# Editing a nanobody against an RNA polymerase alpha domain protein

The target is an RNA polymerase alpha subunit C-terminal domain-containing protein from Microvirga.

Target sequence: MHKGLFEDCEGPIRGLRLPLNAWNALDRENITTLAQLVAIADQVERLPGIGVKTALAIRTELDRIALLDARSA

Starting nanobody, numbered sequentially along the chain: QVKLEESGGGLVQAGGSLRLSCAASGRTSSVYLLGWFRQTPGKERELVAAIPGYQGTPHYADSVKGRFTISRDNAKSTVYLQMNSLKPEDTAVYYCAAFVLGLGLKYWGPGTQVTVSS

Computed backbone of the complex, before any changes:
């Protein structure tokens, strides 16, 4: 069943909602903190299992939480 | 460390235009969001416009959509806010901000006053 791969869900990095395949790829690469993810976000598609669509989802979610943080500043 | 320096504020009549500039220096490679905030006396600081991420789409507050344009010149490490059709309610101190998302660090410029008279 593949419905969960397209549904955003919570994962090891608190506050982010990403497709399950994104969480699986990040876990395989031991990316478990927001700081680790942000450090490679502009090149995240270099990770195995992350293509253009998944990389866009990751960067879009990072943009969302950055804007939420900015609005509460 | 990231240092921000705003310029371009001043006094302008309603309907007029101003262009704000913010020069960023230091360790800018870790900055995730660059943006402009404003604060009026007695009110909370509000986000005006931002460019999140390296290739993120510009975002605007509803009150400035269609009138303000944010842009970035990566070669100069500078972000701009073009403010057109200014209204008295746009009067505020405008701050440039740089957010280092993963570390929770937020850097602010000293602010530039924009005053829009009737």
């Amino acid at each position: 069943m593949h419905k969960g791969l397209f549904e955003d869900c919570e994962g090891p990095i608190r506050g982010l909602r990403l497709p399950l395949n994104a969480w699986n790829a990040l876990d395989r690469e031991n990316i478990t903190t927001l700081a680790q993810l942000v450090a490679i976000a502009d090149q995240v598609e270099r990770l195995p299992g992350i293509g253009v669509k998944t990389a866009l989802a990751i960067r879009t979610e990072l943009d969302r939480i950055a804007l939420l943080d900015a609005r509460s500043a | 460390q990231v240092k921000l320096e705003e310029s371009g504020g001043g006094l302008v009549q309603a309907g007029g235009s101003l262009r704000l500039s913010c020069a960023a220096s230091g360790r800018t490679s870790s900055v995730y969001l660059l943006g402009w905030f404003r604060q009026t006396p007695g009110k909370e600081r509000e986000l005006v416009a931002a460019i999140p991420g390296y290739q993120g789409t510009p975002h605007y507050a509803d009150s400035v959509k269609g009138r303000f344009t944010i842009s970035r010149d990566n070669a100069k490490s500078t972000v701009y806010l073009q403010m057109n059709s200014l209204k008295p309610e746009d009067t505020a101190v405008y701050y440039c901000a740089a957010f280092v998302l993963g570390l929770g660090l937020k850097y602010w410029g000293p602010g530039t006053q924009v005053t829009v008279s009737s």

Nothing was measured in a lab: every structure and outcome here is a computer prediction.

## 1. Val31Ile

Carrying Val31Ile in CDR1, the nanobody was predicted to be a stronger binder than the starting design. Neither side chain touched the target steadily, so the effect was presumably indirect. The binder's Tyr54 and Gly56 gained backbone hydrogen bonds to target Asp63, and its Tyr32 bonded to target Asp69, although its Leu101 lost some packing. The edit was kept.

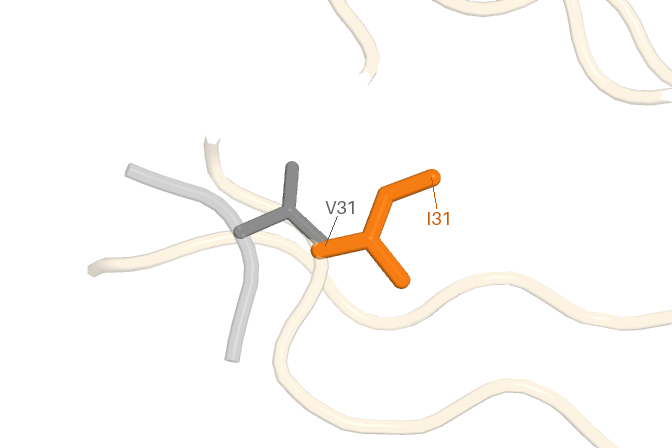
Val31Ile, with no target residue near enough to draw; close-ups show old side chains in gray, new ones in orange and target residues in blue. The close-ups each come from a single predicted structure, whose polar contacts are dashed; the discussion ignores those that don't recur across predictions.

## 2. Tyr54Phe and Phe99Trp

Together, Tyr54Phe in CDR2 and Phe99Trp in CDR3 reduced predicted affinity and were dropped. Phe54 preserved the tyrosine's contacts. Phe99 had lain against target Asp69, Ala70 and Ala73, whereas Trp99 reached only Ala70, and the binder's Lys106 lost its salt bridge to target Asp69. The larger ring may have fitted poorly, though it was not tested alone.

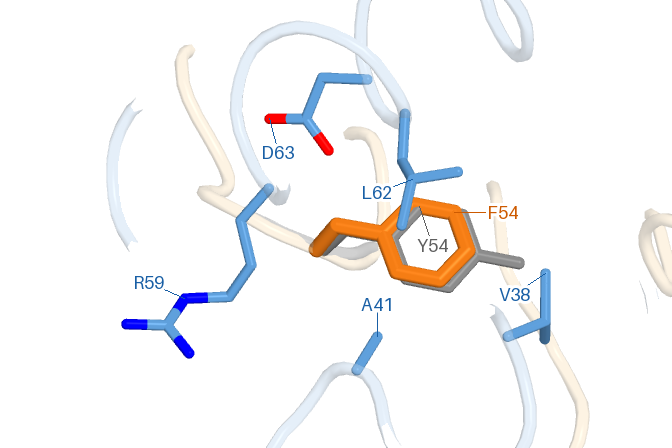
Tyr54Phe beside target Val38, Ala41, Arg59, Leu62 and Asp63.

## 3. Tyr32Asn and Gln55Val

All told, the mutant with Tyr32Asn in CDR1 and Gln55Val in CDR2 was predicted to bind more strongly. Asn32 gave up the tyrosine's hydrogen bond to target Asp69 and only grazed the surface. Val55 traded target Leu56 for Thr60, keeping its contact with Arg59 and its backbone bond to Asp63.

Meanwhile, the binder's Leu101 settled against target Leu62, Ile65 and Ala66. This nonpolar packing may have outweighed the losses, but neither edit can be credited alone. Both were carried forward.

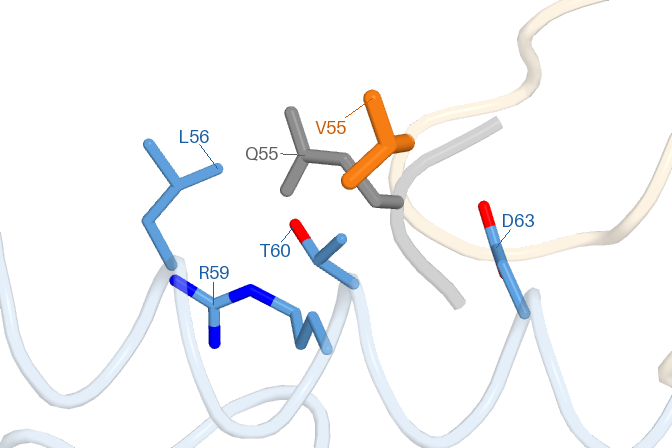
Gln55Val beside target Leu56, Arg59, Thr60 and Asp63.

## 4. Tyr54Gln and Lys106Leu

Due to Tyr54Gln and the CDR3 edit Lys106Leu, the predicted interaction was severely undermined, and both were discarded. Tyr54 had rested on target Ala41, Asp42, Arg59 and Leu62, while Lys106 had paired with target Asp69. Removing a broad ring and a charge pair together may have cost too much, but the mutant had no reliable pose from which to judge.

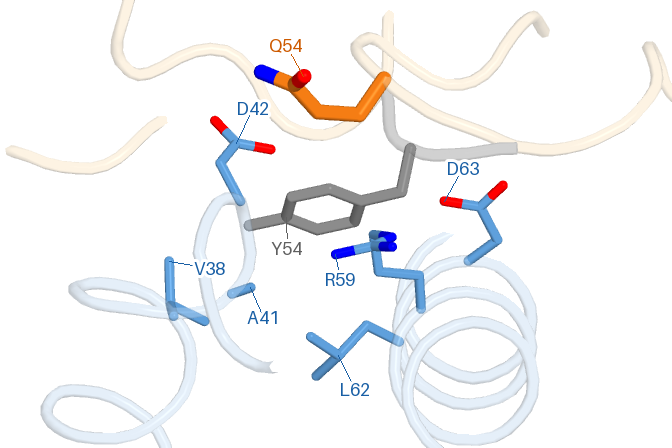
Tyr54Gln laid onto the earlier design's pose, near target Ala41, Asp42, Arg59 and Leu62.

## 5. Gly53Lys and Thr57Ile

The binder bearing Gly53Lys and Thr57Ile, both in CDR2, was expected to engage the target more tightly than the best design so far. Gly53 had only brushed target Asp63, whereas the long, positive Lys53 formed a salt bridge with Asp42 in a target loop. Position 57 stayed peripheral, shifting its light contact from target Asp63 to Leu67, and the binder's Tyr54 regained packing on target Asp63. The pair was kept, though the bridge's own contribution was not isolated.

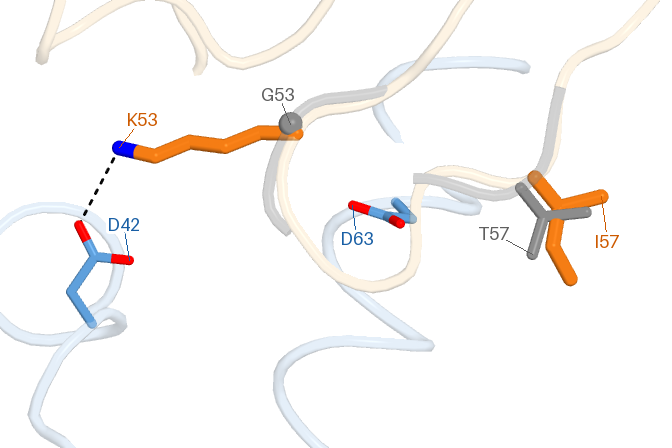
Gly53Lys and Thr57Ile with target Asp42 and Asp63.

## 6. Ser30Asp and Leu105Ala

Next to the best design so far, the mutant with Ser30Asp in CDR1 and Leu105Ala in CDR3 was predicted to bind about equally well. Neither position held a steady target contact before or after, which probably explains the tolerance. Neither edit was retained.

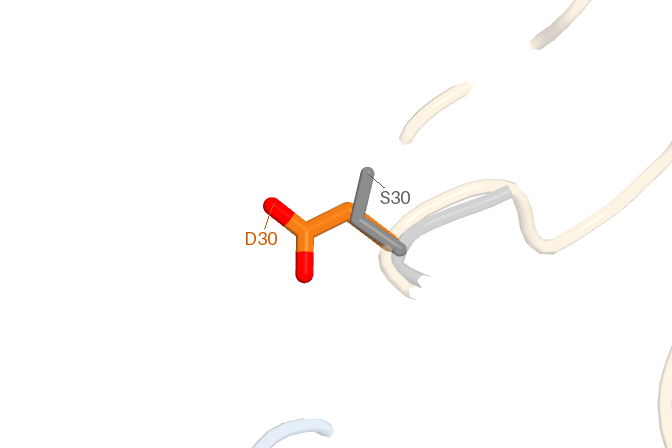
Ser30Asp, with no target residue close enough to draw.

## 7. Leu33Ile and Phe99Asp

Carrying Leu33Ile in CDR1 and Phe99Asp, the nanobody was probably a weaker binder, by prediction, than the best design so far. Ile33 matched leucine's packing on target Ala66, Leu67 and Ala70. Asp99, however, replaced a well-packed ring with a negative charge near target Asp69, making repulsion and lost packing plausible causes. The binder's framework residues Phe37 and Leu47 also left target Ala70. The pair was dropped.

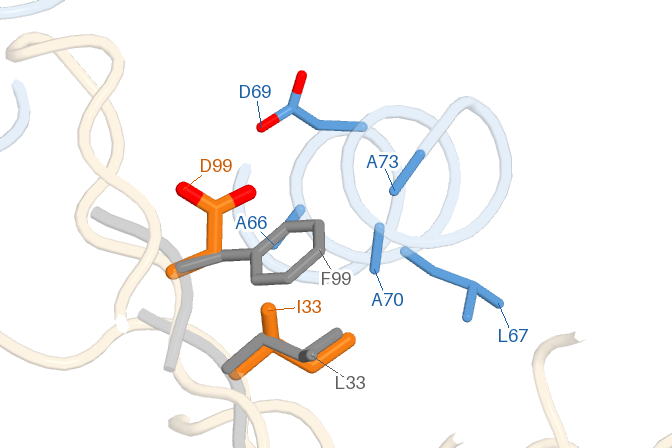
Leu33Ile and Phe99Asp beside target Ala66, Leu67, Asp69, Ala70 and Ala73.

## 8. Leu33Asn and Gly56Arg

Leu33Asn with the CDR2 edit Gly56Arg sharply lowered predicted affinity and was rejected. Arg56 retained glycine's backbone bond to target Asp63. Asn33 hydrogen-bonded to the backbone of target Ala66 but no longer covered Leu67 or Ala70, and the binder's Leu47 and Phe99 each lost packing. A polar amide seems a poor substitute on this nonpolar helix face, although the arginine may also have contributed.

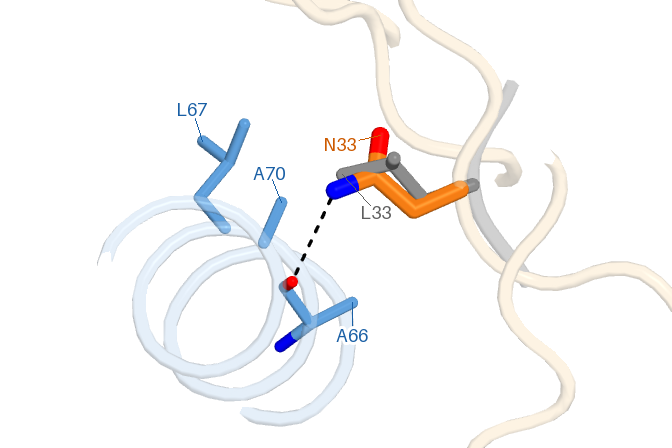
Leu33Asn beside target Ala66, Leu67 and Ala70.

## 9. Tyr54Asp

All told, the Tyr54Asp mutant was predicted to bind more weakly and was set aside. Aspartate kept the backbone bond to target Asp63 and the contact with Arg59, but lost Ala41 and Leu62 and put its negative charge close to Asp63. The binder's Lys53 also lost its bridge to target Asp42. This single edit suggests that a short, acidic side chain suits the site poorly, even with the backbone bond intact.

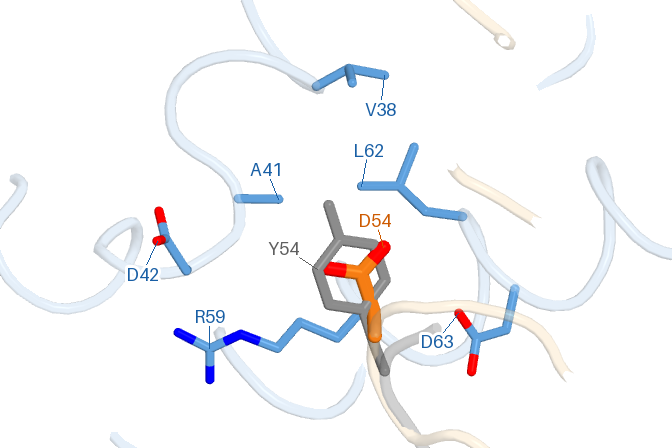
Tyr54Asp among target Ala41, Asp42, Arg59, Leu62 and Asp63.

## 10. Gly104Asn

With Gly104Asn in CDR3, the predicted interaction was essentially undisturbed. Glycine had made no steady contact, and asparagine merely skimmed target Asp69, apparently too lightly to matter. Glycine stayed.

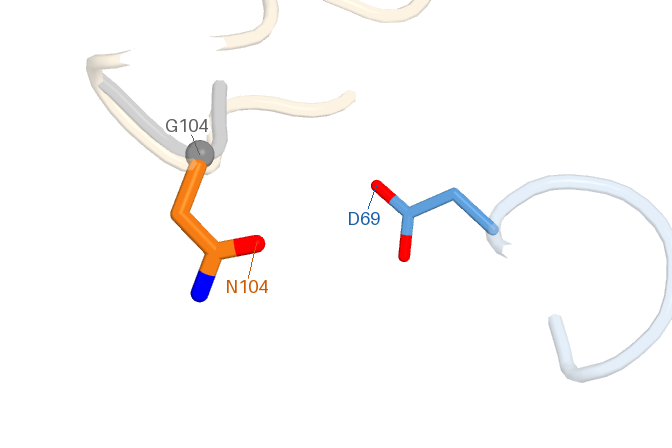
Gly104Asn near target Asp69.

## 11. Ser30Asp

The binder bearing Ser30Asp alone was expected to engage the target about as tightly as the best design so far. Position 30 again had no steady contact, so the charge probably had nothing to attract or repel. The edit was not kept.

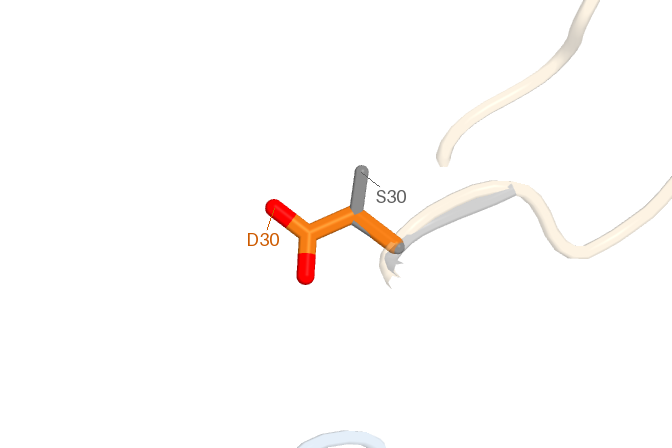
Ser30Asp, with no target residue within drawing distance.

## 12. Asn32Phe and Leu101Phe

Next to the best design so far, the mutant with Asn32Phe and the CDR3 edit Leu101Phe was predicted to bind worse. Phe32 packed on target Ala66, which asparagine had only grazed. Phe101 left leucine's place on target Leu62, Ile65 and Ala66 for Leu34 and Val38, and the binder's Phe37 lost target Ala70. The added rings may have crowded the area around target Ala66. Both edits were dropped.

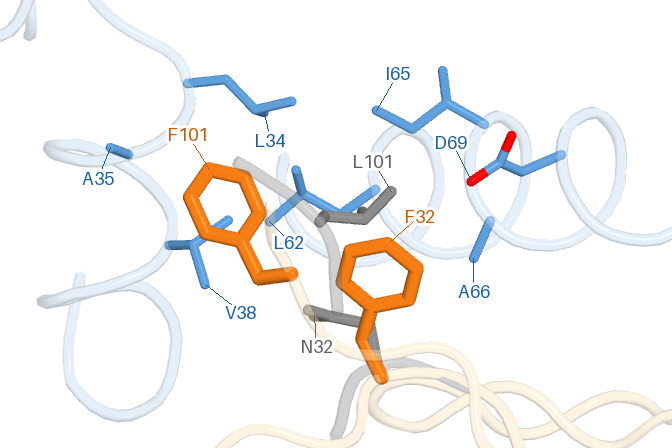
Asn32Phe and Leu101Phe near target Leu34, Val38, Leu62, Ile65 and Ala66.

## 13. Lys53Val and Tyr54Leu

Carrying Lys53Val and Tyr54Leu, the nanobody was predicted to bind much like the best design so far. Val53 gave up the salt bridge to target Asp42, while Leu54 covered target Ala41, Asp42, Arg59 and Leu62 and kept the backbone bond to Asp63. In this combination, then, neither the bridge nor the aromatic ring appeared essential. The edits were not adopted.

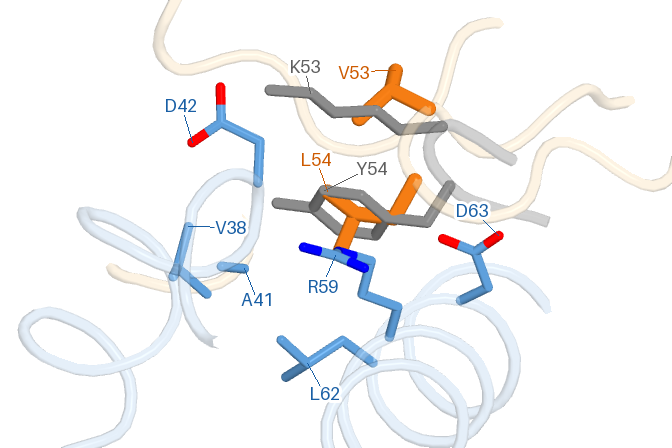
Lys53Val and Tyr54Leu among target Ala41, Asp42, Arg59, Leu62 and Asp63.

## 14. Lys106Gln

Lys106Gln was an affinity-neutral change in the modelled complex. By this stage Lys106 no longer held its earlier bridge to target Asp69, so removing the charge probably cost little. Glutamine only brushed target Ala73, and lysine was retained.

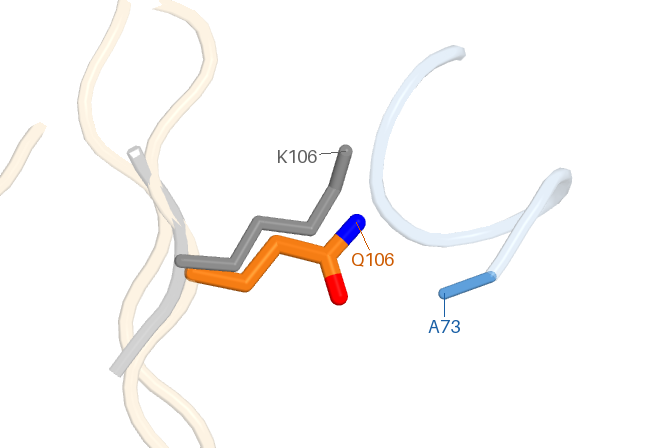
Lys106Gln near target Ala73.

## 15. Leu33Asp and Phe99Ala

All told, the mutant with Leu33Asp and Phe99Ala was predicted to bind far more weakly and was discarded. The original side chains had together covered the target from Ala66 to Ala73. No trustworthy pose emerged, but charging one and truncating the other plausibly removed a central hydrophobic patch.

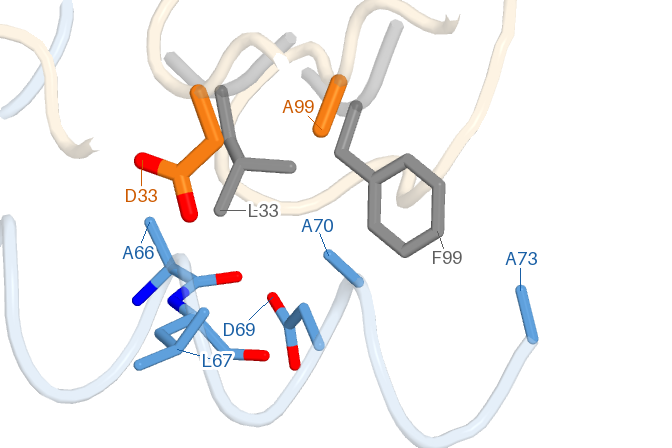
Leu33Asp and Phe99Ala with target Ala66, Leu67, Asp69, Ala70 and Ala73.

## 16. Val55Phe and Gly102Asp

With Val55Phe and the CDR3 edit Gly102Asp, the predicted interaction was about unchanged. Phe55 extended from target Thr60 to Leu56 and Arg59, and Asp102 packed on target Ala35 and Val38. The binder's Tyr54 gained a hydrogen bond to target Asp42, but its Gly56 lost the backbone bond to target Asp63. Gains and losses may have cancelled, and neither edit was kept.

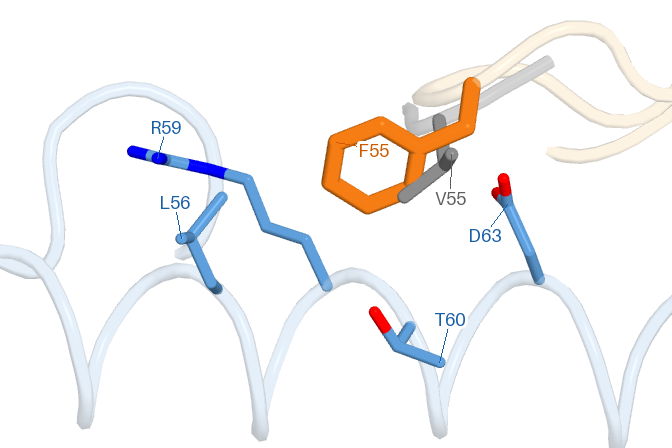
Val55Phe beside target Leu56, Arg59, Thr60 and Asp63.

## What the target wants from a binder

The best design overall came from mutant 5 and combined Val31Ile, Tyr32Asn, Gly53Lys, Gln55Val and Thr57Ile. It was predicted to bind far better than the start, with a confidently modelled interface.

Final sequence: QVKLEESGGGLVQAGGSLRLSCAASGRTSSINLLGWFRQTPGKERELVAAIPKYVGIPHYADSVKGRFTISRDNAKSTVYLQMNSLKPEDTAVYYCAAFVLGLGLKYWGPGTQVTVSS

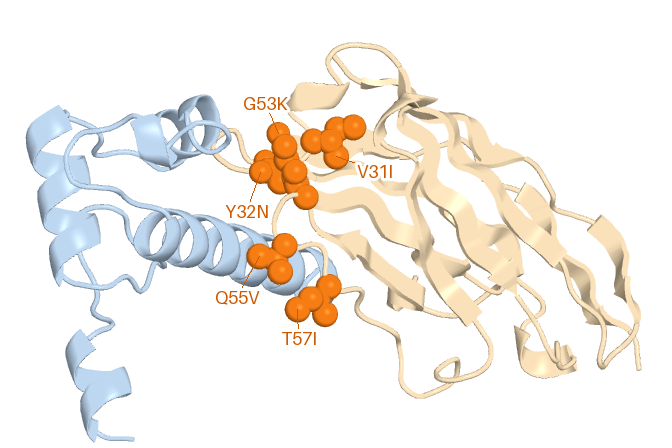
The whole final complex, with the target in pale blue, the binder in pale orange and side chains that differ from the start as orange spheres.

The predictions favor nonpolar cover for the target's helical surface from Leu62 to Ala70. The binder supplied it through Leu33 on target Ala66, Leu67 and Ala70, Phe99 around target Ala70, and Leu101 on target Leu62, Ile65 and Ala66, supported by framework Phe37 and Leu47. They also favor CDR2 backbone bonds from positions 54 to 56 to target Asp63, with a sizeable, mostly nonpolar side chain such as tyrosine or leucine at 54. The bridge from binder Lys53 to target Asp42 appeared optional, and binder positions 30 and 104 to 106 tolerated some change.

The predictions argue against acidic side chains at binder positions 54 and 99, which face target aspartates. Judging from paired edits, they also disfavor polar residues at 33, a much smaller or larger side chain at 99, and phenylalanines at both 32 and 101.